Editing a nanobody against a bacterial PIN domain-containing protein

Target, a bacterial PIN domain-containing protein: MTGLDTNVLLRYLTQDDPAQFRRAAALIDEVVARGERCAIGVVVCCELVWVLRDKYGADRATVAGVLEAILRTTHFVVEDKDLVRRALEDYRRGPGDFADYLMGWRNRRAGCESTATFDRALKGSDLFVLL

Starting nanobody, numbered sequentially along the chain: QVQLVESGGALVQPGGSLRLSCAASGFVSSKSLRRWYRQAPGKEREWVAGMLGIFGVKSYEDSVKGRFTISRDDARNTVYLQMNSLKPEDTAVYYCNVYSGGNYWGQGTQVTVSS

A model of the two together, with the target as the first chain:
Amino acid sequence: MTGLDTNVLLRYLTQDDPAQFRRAAALIDEVVARGERCAIGVVVCCELVWVLRDKYGADRATVAGVLEAILRTTHFVVEDKDLVRRALEDYRRGPGDFADYLMGWRNRRAGCESTATFDRALKGSDLFVLL
Amino acid sequence: QVQLVESGGALVQPGGSLRLSCAASGFVSSKSLRRWYRQAPGKEREWVAGMLGIFGVKSYEDSVKGRFTISRDDARNTVYLQMNSLKPEDTAVYYCNVYSGGNYWGQGTQVTVSS
């Protein structure tokens, strides 16, 4: 099983660098041809969202759609997939950042009753207590 | 350098249909983030629809869902916006956009929905 870093995944998805796209696609095709899968970490998911939002200026609906497509890709193994899905749901429904919702879910799984935050965008989530 | 040319804007009656085109030239992948924006007189430019990547992820602003469809022709490096059931509030200059190491914009095409 081969892990993908954010830039490899980004080049594969967007193809905005043709040389790097060809290399990323060749790697993924080889992994799949061996009957293996590619690992996508939670750090990679969060960084991908940031790059698409901040660098590419993608709207929240497009970013959510990309995450959904990644979750539905059978040859991708997403770390904490169930929590990533819950965070994606929160991201679609509320104004908070994806990484914050994912952090809140991971903290709850770790036994936290809540996560303290100064971010007023998170006040609608029962994962957080606003300071 | 990336260049974008919109076409297909016209005057149309309410309930009518239009198809906008955005042809891209230069060194830009057809899989790059492609978007449509619109700007009505005296208003801020607003996002309408987007399409991204190898998965062809499509997304729409709520007011156009079910009426507008974004699509692409990879061979022609062209993105389309099919606009059905047009309303007077859809009247605007429509701009296409691509992100490829930066944001590139077309010059816009006028859509007018009026009886």

All structures and binding effects described here, however plausible, were computed and not measured.

Trial 1. Two edits were made in the nanobody's CDR2: I to F at position 54 and F to G at 55. I54 had touched target Y12, L13 and F21, with a backbone hydrogen bond to L13, while F55 lay against L13 and A69. The result was a large predicted gain, and this design became the template. F54 gave up F21 and the hydrogen bond but reached A69, I70 and F76; G55 only grazed A69. Removing the neighbouring ring may have let F54 settle into this hydrophobic patch.

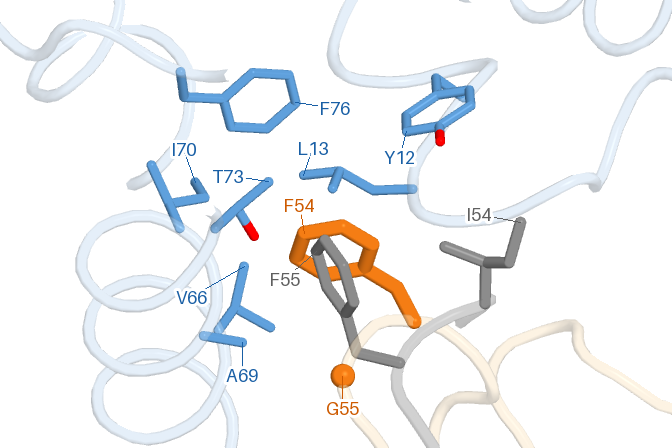
Binder edits I54F and F55G near target Y12, L13, A69, I70 and F76, with old side chains gray, new ones orange and target residues blue. In every panel, a dashed line is a polar contact in that particular model; the discussion ignores those that don't recur across predictions.

Trial 2. CDR1 received L to P at position 33 and R to S at 35. L33 had rested on target Y56, and R35 had hydrogen-bonded to the backbone of Y56 and G57. The variant ranked far lower and could not be placed reliably. Proline may have distorted the binder's backbone, and serine was probably too short to replace arginine's bonds.

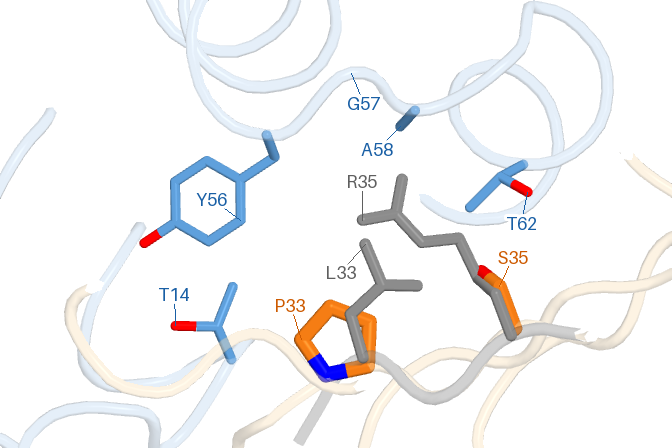
L33P and R35S near target Y56, G57 and A58, overlaid on the template's pose.

Trial 3. The edits were F to S at position 54, which occupied the hydrophobic patch, and Y to F at 99 in CDR3, which leaned on target K55 and Y56. Binding was predicted to be severely impaired, with no dependable pose. Small, polar serine would leave the patch largely uncovered, a likelier cause than losing tyrosine's hydroxyl.

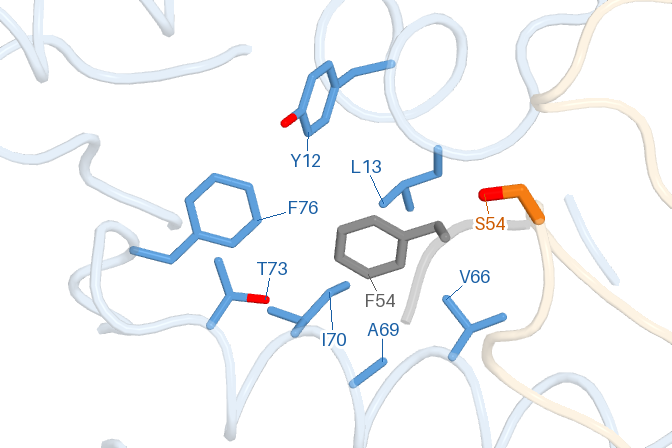
F54S near target Y12, L13, I70 and F76, overlaid on the template's pose.

Trial 4. L to I at position 33, beside target Y56, was paired with F to Y at 54, in the hydrophobic patch. This was a much poorer predicted binder, and its placement was uncertain. Although both edits were conservative, tyrosine may have pushed a hydroxyl into nonpolar surroundings, and isoleucine's branching may have fitted badly.

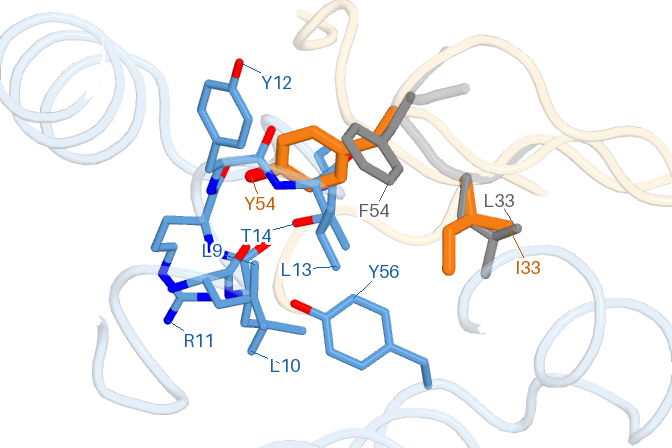
F54Y and L33I with target Y12, L13 and Y56, overlaid on the template's pose.

Trial 5. The edits were L to N at position 52 in CDR2 and Y to N at 99. L52 had packed against target L13 and T14, and Y99 against K55 and Y56. A large predicted loss followed, without a trustworthy pose. Short, polar asparagine probably covered these helical surfaces less well.

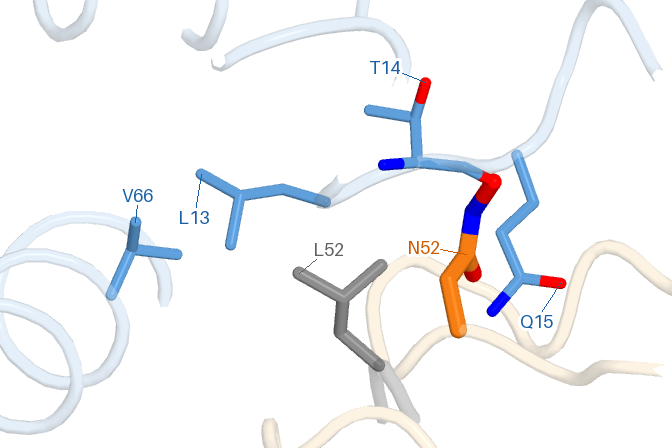
L52N near target L13, T14 and V66.

Trial 6. L to E at position 52 accompanied Y to F at 99, again altering contacts with target L13 and T14, and with K55 and Y56. The variant was expected to be a far weaker binder, and no convincing complex emerged. Burying a charge beside L13 would be costly, though F99, shared with trial 3, remained a suspect.

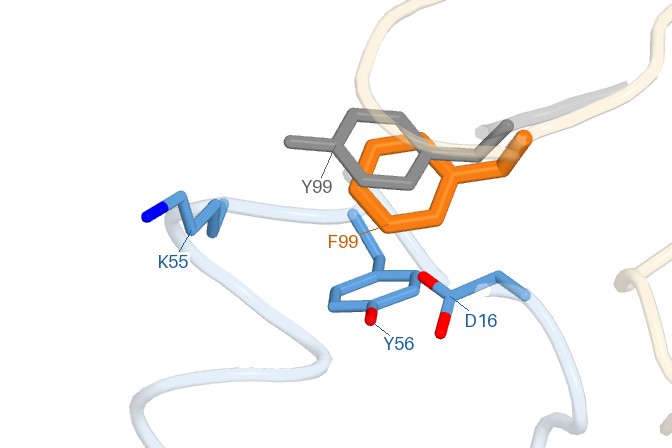
Y99F near target D16, K55 and Y56, overlaid on the template's pose.

Trial 7. CDR1 received S to G at position 29 and R to K at 35. S29 had hydrogen-bonded to target Q15, and R35 to the backbone of Y56 and G57. The pair ranked far lower. G29 only brushed T14, Q15 and D16, while K35 kept the bond to Y56 and merely touched G57. Binder F27 and S30 gained contacts, but W47 lost target A61, L52 lost T14 and F54 lost Y12. Glycine's flexibility may have shifted the loop and unsettled the wider interface.

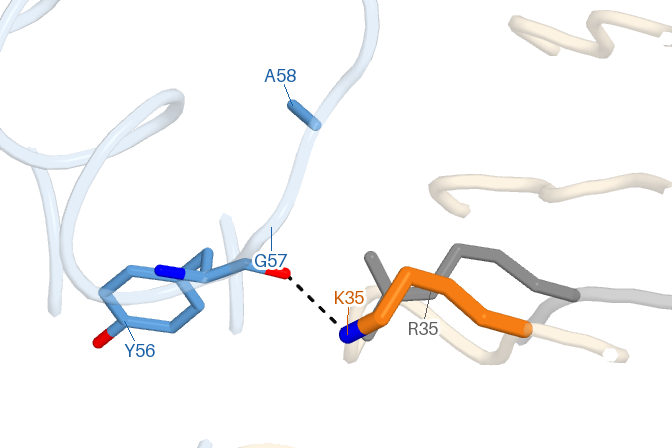
R35K near target Y56, G57 and A58.

Trial 8. The edits were S to N at position 59 in CDR2 and G to R at 101 in CDR3. S59 had nestled against target A61 and T62, hydrogen-bonding to T62; G101 had no consistent contact. They brought a large predicted loss and left the pose unresolved. Asparagine may have crowded the target helix, or replacing glycine may have reshaped CDR3.

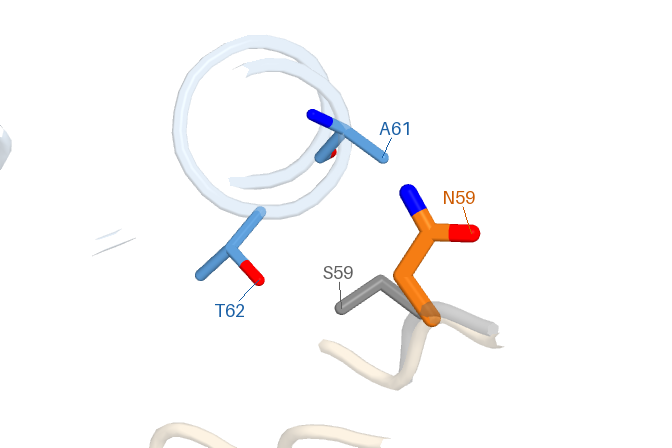
S59N beside target A61 and T62.

Trial 9. K to R at position 31 in CDR1, which touched target Q15, was combined with F to I at 54, in the hydrophobic patch. The design was a much poorer predicted binder with no reliable placement. Isoleucine had been the starting residue, but now lacked F55 beside it and probably covered too little of the patch. R31's share was unknown.

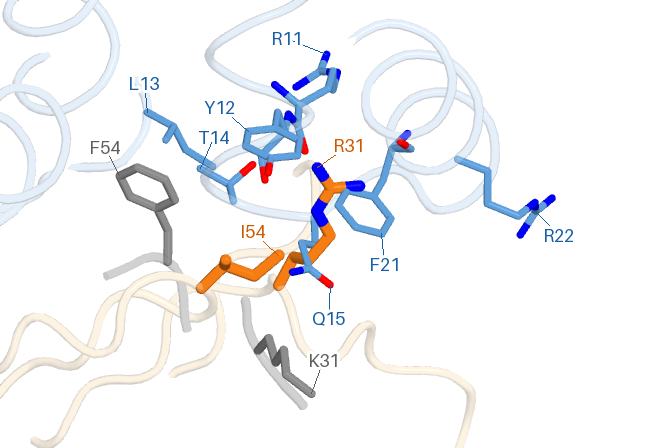
F54I and K31R with target Y12, L13, Q15 and F21, overlaid on the template's pose.

Trial 10. This trial made V to R at position 57 in CDR2 and S to R at 100 in CDR3. V57 had lain against target G65, and S100 had only skimmed D16. The edits were predicted to impair binding greatly, and the pose was indeterminate. A helix face at a glycine allows close approach, which a long, charged arginine may have obstructed.

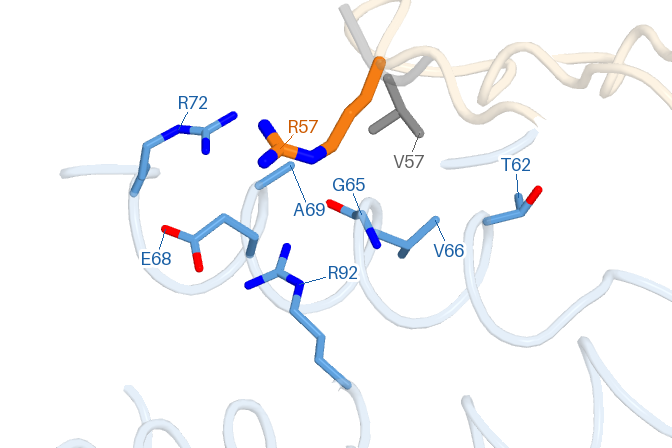
V57R near target T62, G65 and V66, overlaid on the template's pose.

Trial 11. F to Y at position 54, in the hydrophobic patch, came with Y to W at 99, next to target K55 and Y56. The variant ranked far lower, without a credible pose. Y54 had now appeared in losses with different partners, strengthening the suspicion that its hydroxyl was unwelcome, although the bulk of W99 could also have mattered.

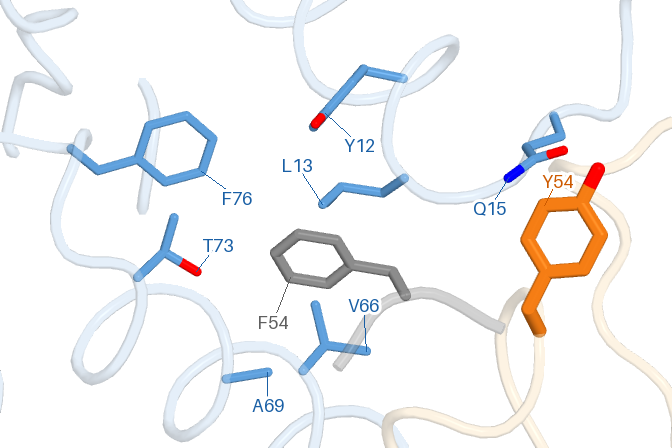
F54Y near target Y12, L13, A69 and F76, overlaid on the template's pose.

Trial 12. The edits were R to K at position 35 and F to W at 54. R35 had bonded to the target backbone at Y56 and G57, and F54 had touched Y12, L13, A69, I70 and F76. This was a better predicted binder and became the template. W54 met the same residues, perhaps filling the patch more fully. K35 held Y56, the binder's framework residue Y37 took over the bond to G57, and L33 moved from target Y56 to A58. Neither edit was tested alone, but K35 evidently could be accommodated, casting more suspicion on G29 in trial 7.

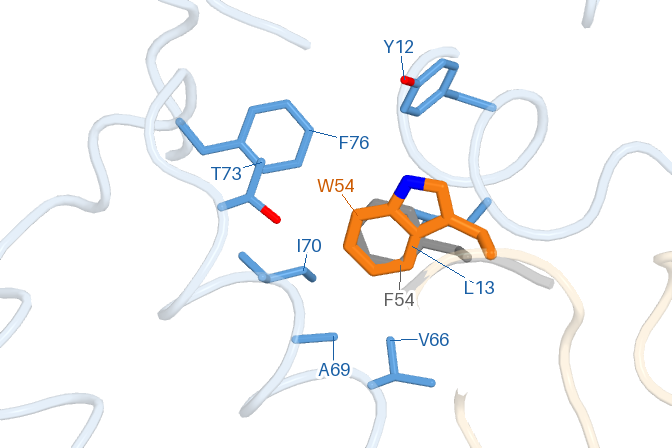
F54W near target Y12, L13, A69, I70 and F76.

Trial 13. S to L at position 59 was paired with Y to Q at 99. S59 had hydrogen-bonded to target T62 beside A61, and Y99 had touched K55 and Y56. The variant was expected to be a much weaker binder and could not be positioned with confidence. Leucine was bulkier than serine and had no hydroxyl for T62, either of which could explain the result.

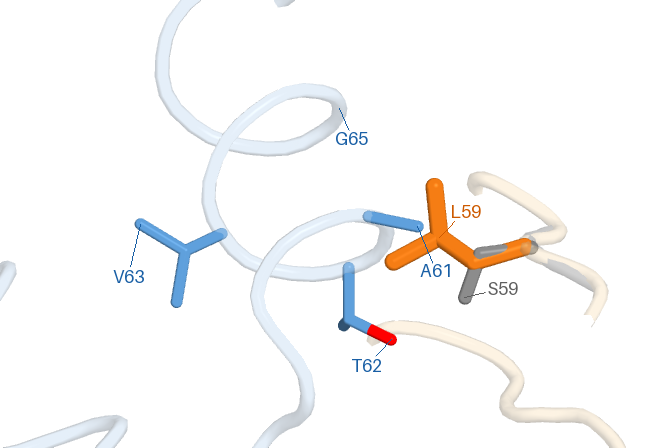
S59L near target A61 and T62, overlaid on the template's pose.

Trial 14. CDR3 received Y to Q at position 99, against target K55 and Y56, and S to N at 100, at the fringe of D16. Predicted binding was essentially unchanged, so the template stayed. Q99 kept tyrosine's contacts and hydrogen-bonded to the backbone of target D54. N100 bonded to D16 and touched Y56, but binder Y37 lost its bond to G57. These changes may have cancelled out. The result pointed to L59 as the problem in trial 13, unless N100 had compensated for Q99.

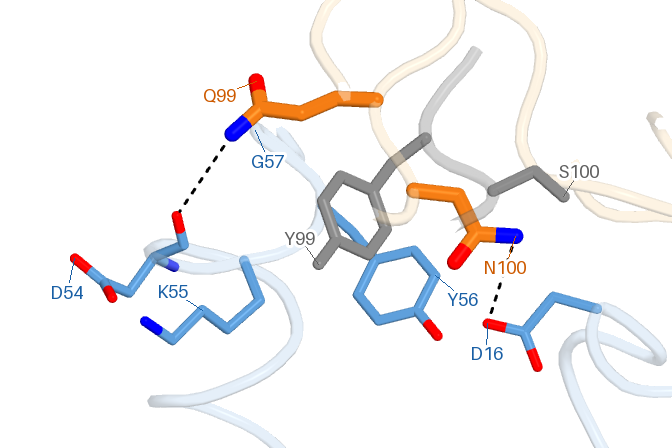
Y99Q and S100N near target D16, D54, K55 and Y56.

Trial 15. The edits were G to M at position 55, which grazed target A69, and S to M at 59, which touched A61 and bonded to T62. The outcome was a large predicted loss with no settled pose. M55 may have crowded the binder's W54, while M59, like asparagine and leucine before it, was probably too large for serine's place.

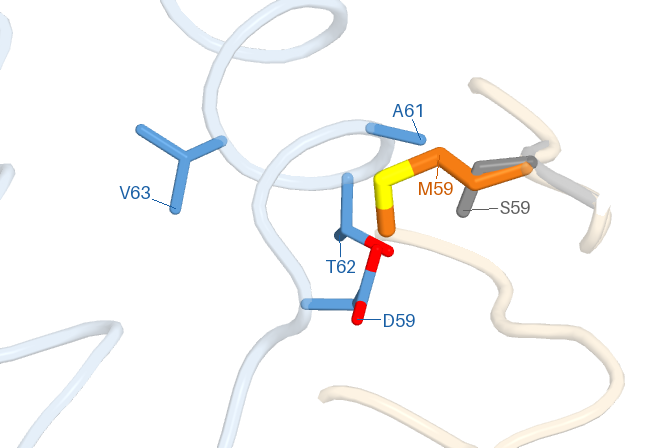
S59M near target D59, A61 and T62, overlaid on the template's pose.

The best design came from trial 12 and carried R to K at position 35, I to W at 54 and F to G at 55. It ranked far higher than the start, with a confidently predicted interface.

Final sequence: QVQLVESGGALVQPGGSLRLSCAASGFVSSKSLRKWYRQAPGKEREWVAGMLGWGGVKSYEDSVKGRFTISRDDARNTVYLQMNSLKPEDTAVYYCNVYSGGNYWGQGTQVTVSS

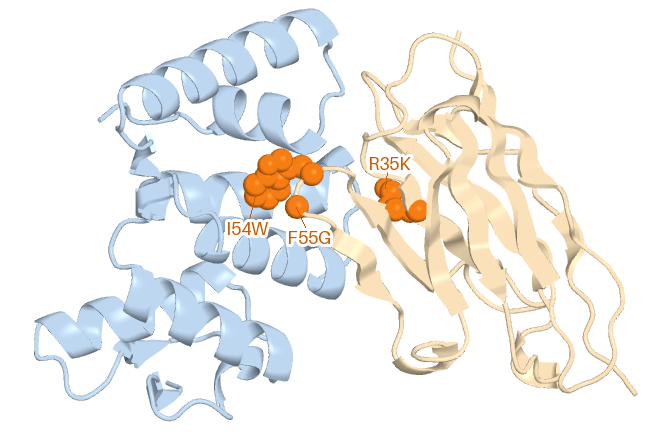
The final complex, with the target pale blue, the binder pale orange and side chains that differ from the start as orange spheres.

Because every trial paired edits, preferences at single positions remain inferences. The predictions favor a large aromatic residue at binder position 54, tryptophan or phenylalanine, against target Y12, L13, A69, I70 and F76, with glycine beside it at 55. They favor nonpolar L52 against target L13 and T14, compact V57 against G65 and V66, and a small hydroxyl-bearing S59 at T62. Binder K35 and Y37 supply hydrogen bonds to the target backbone at Y56 and G57, while S29 and K31 meet Q15. Position 99, against target K55 and Y56, accepted tyrosine, or glutamine alongside N100. The predictions argue against serine, isoleucine or tyrosine at 54, polar replacements at 52, larger side chains at 55, 57 or 59, and glycine at 29.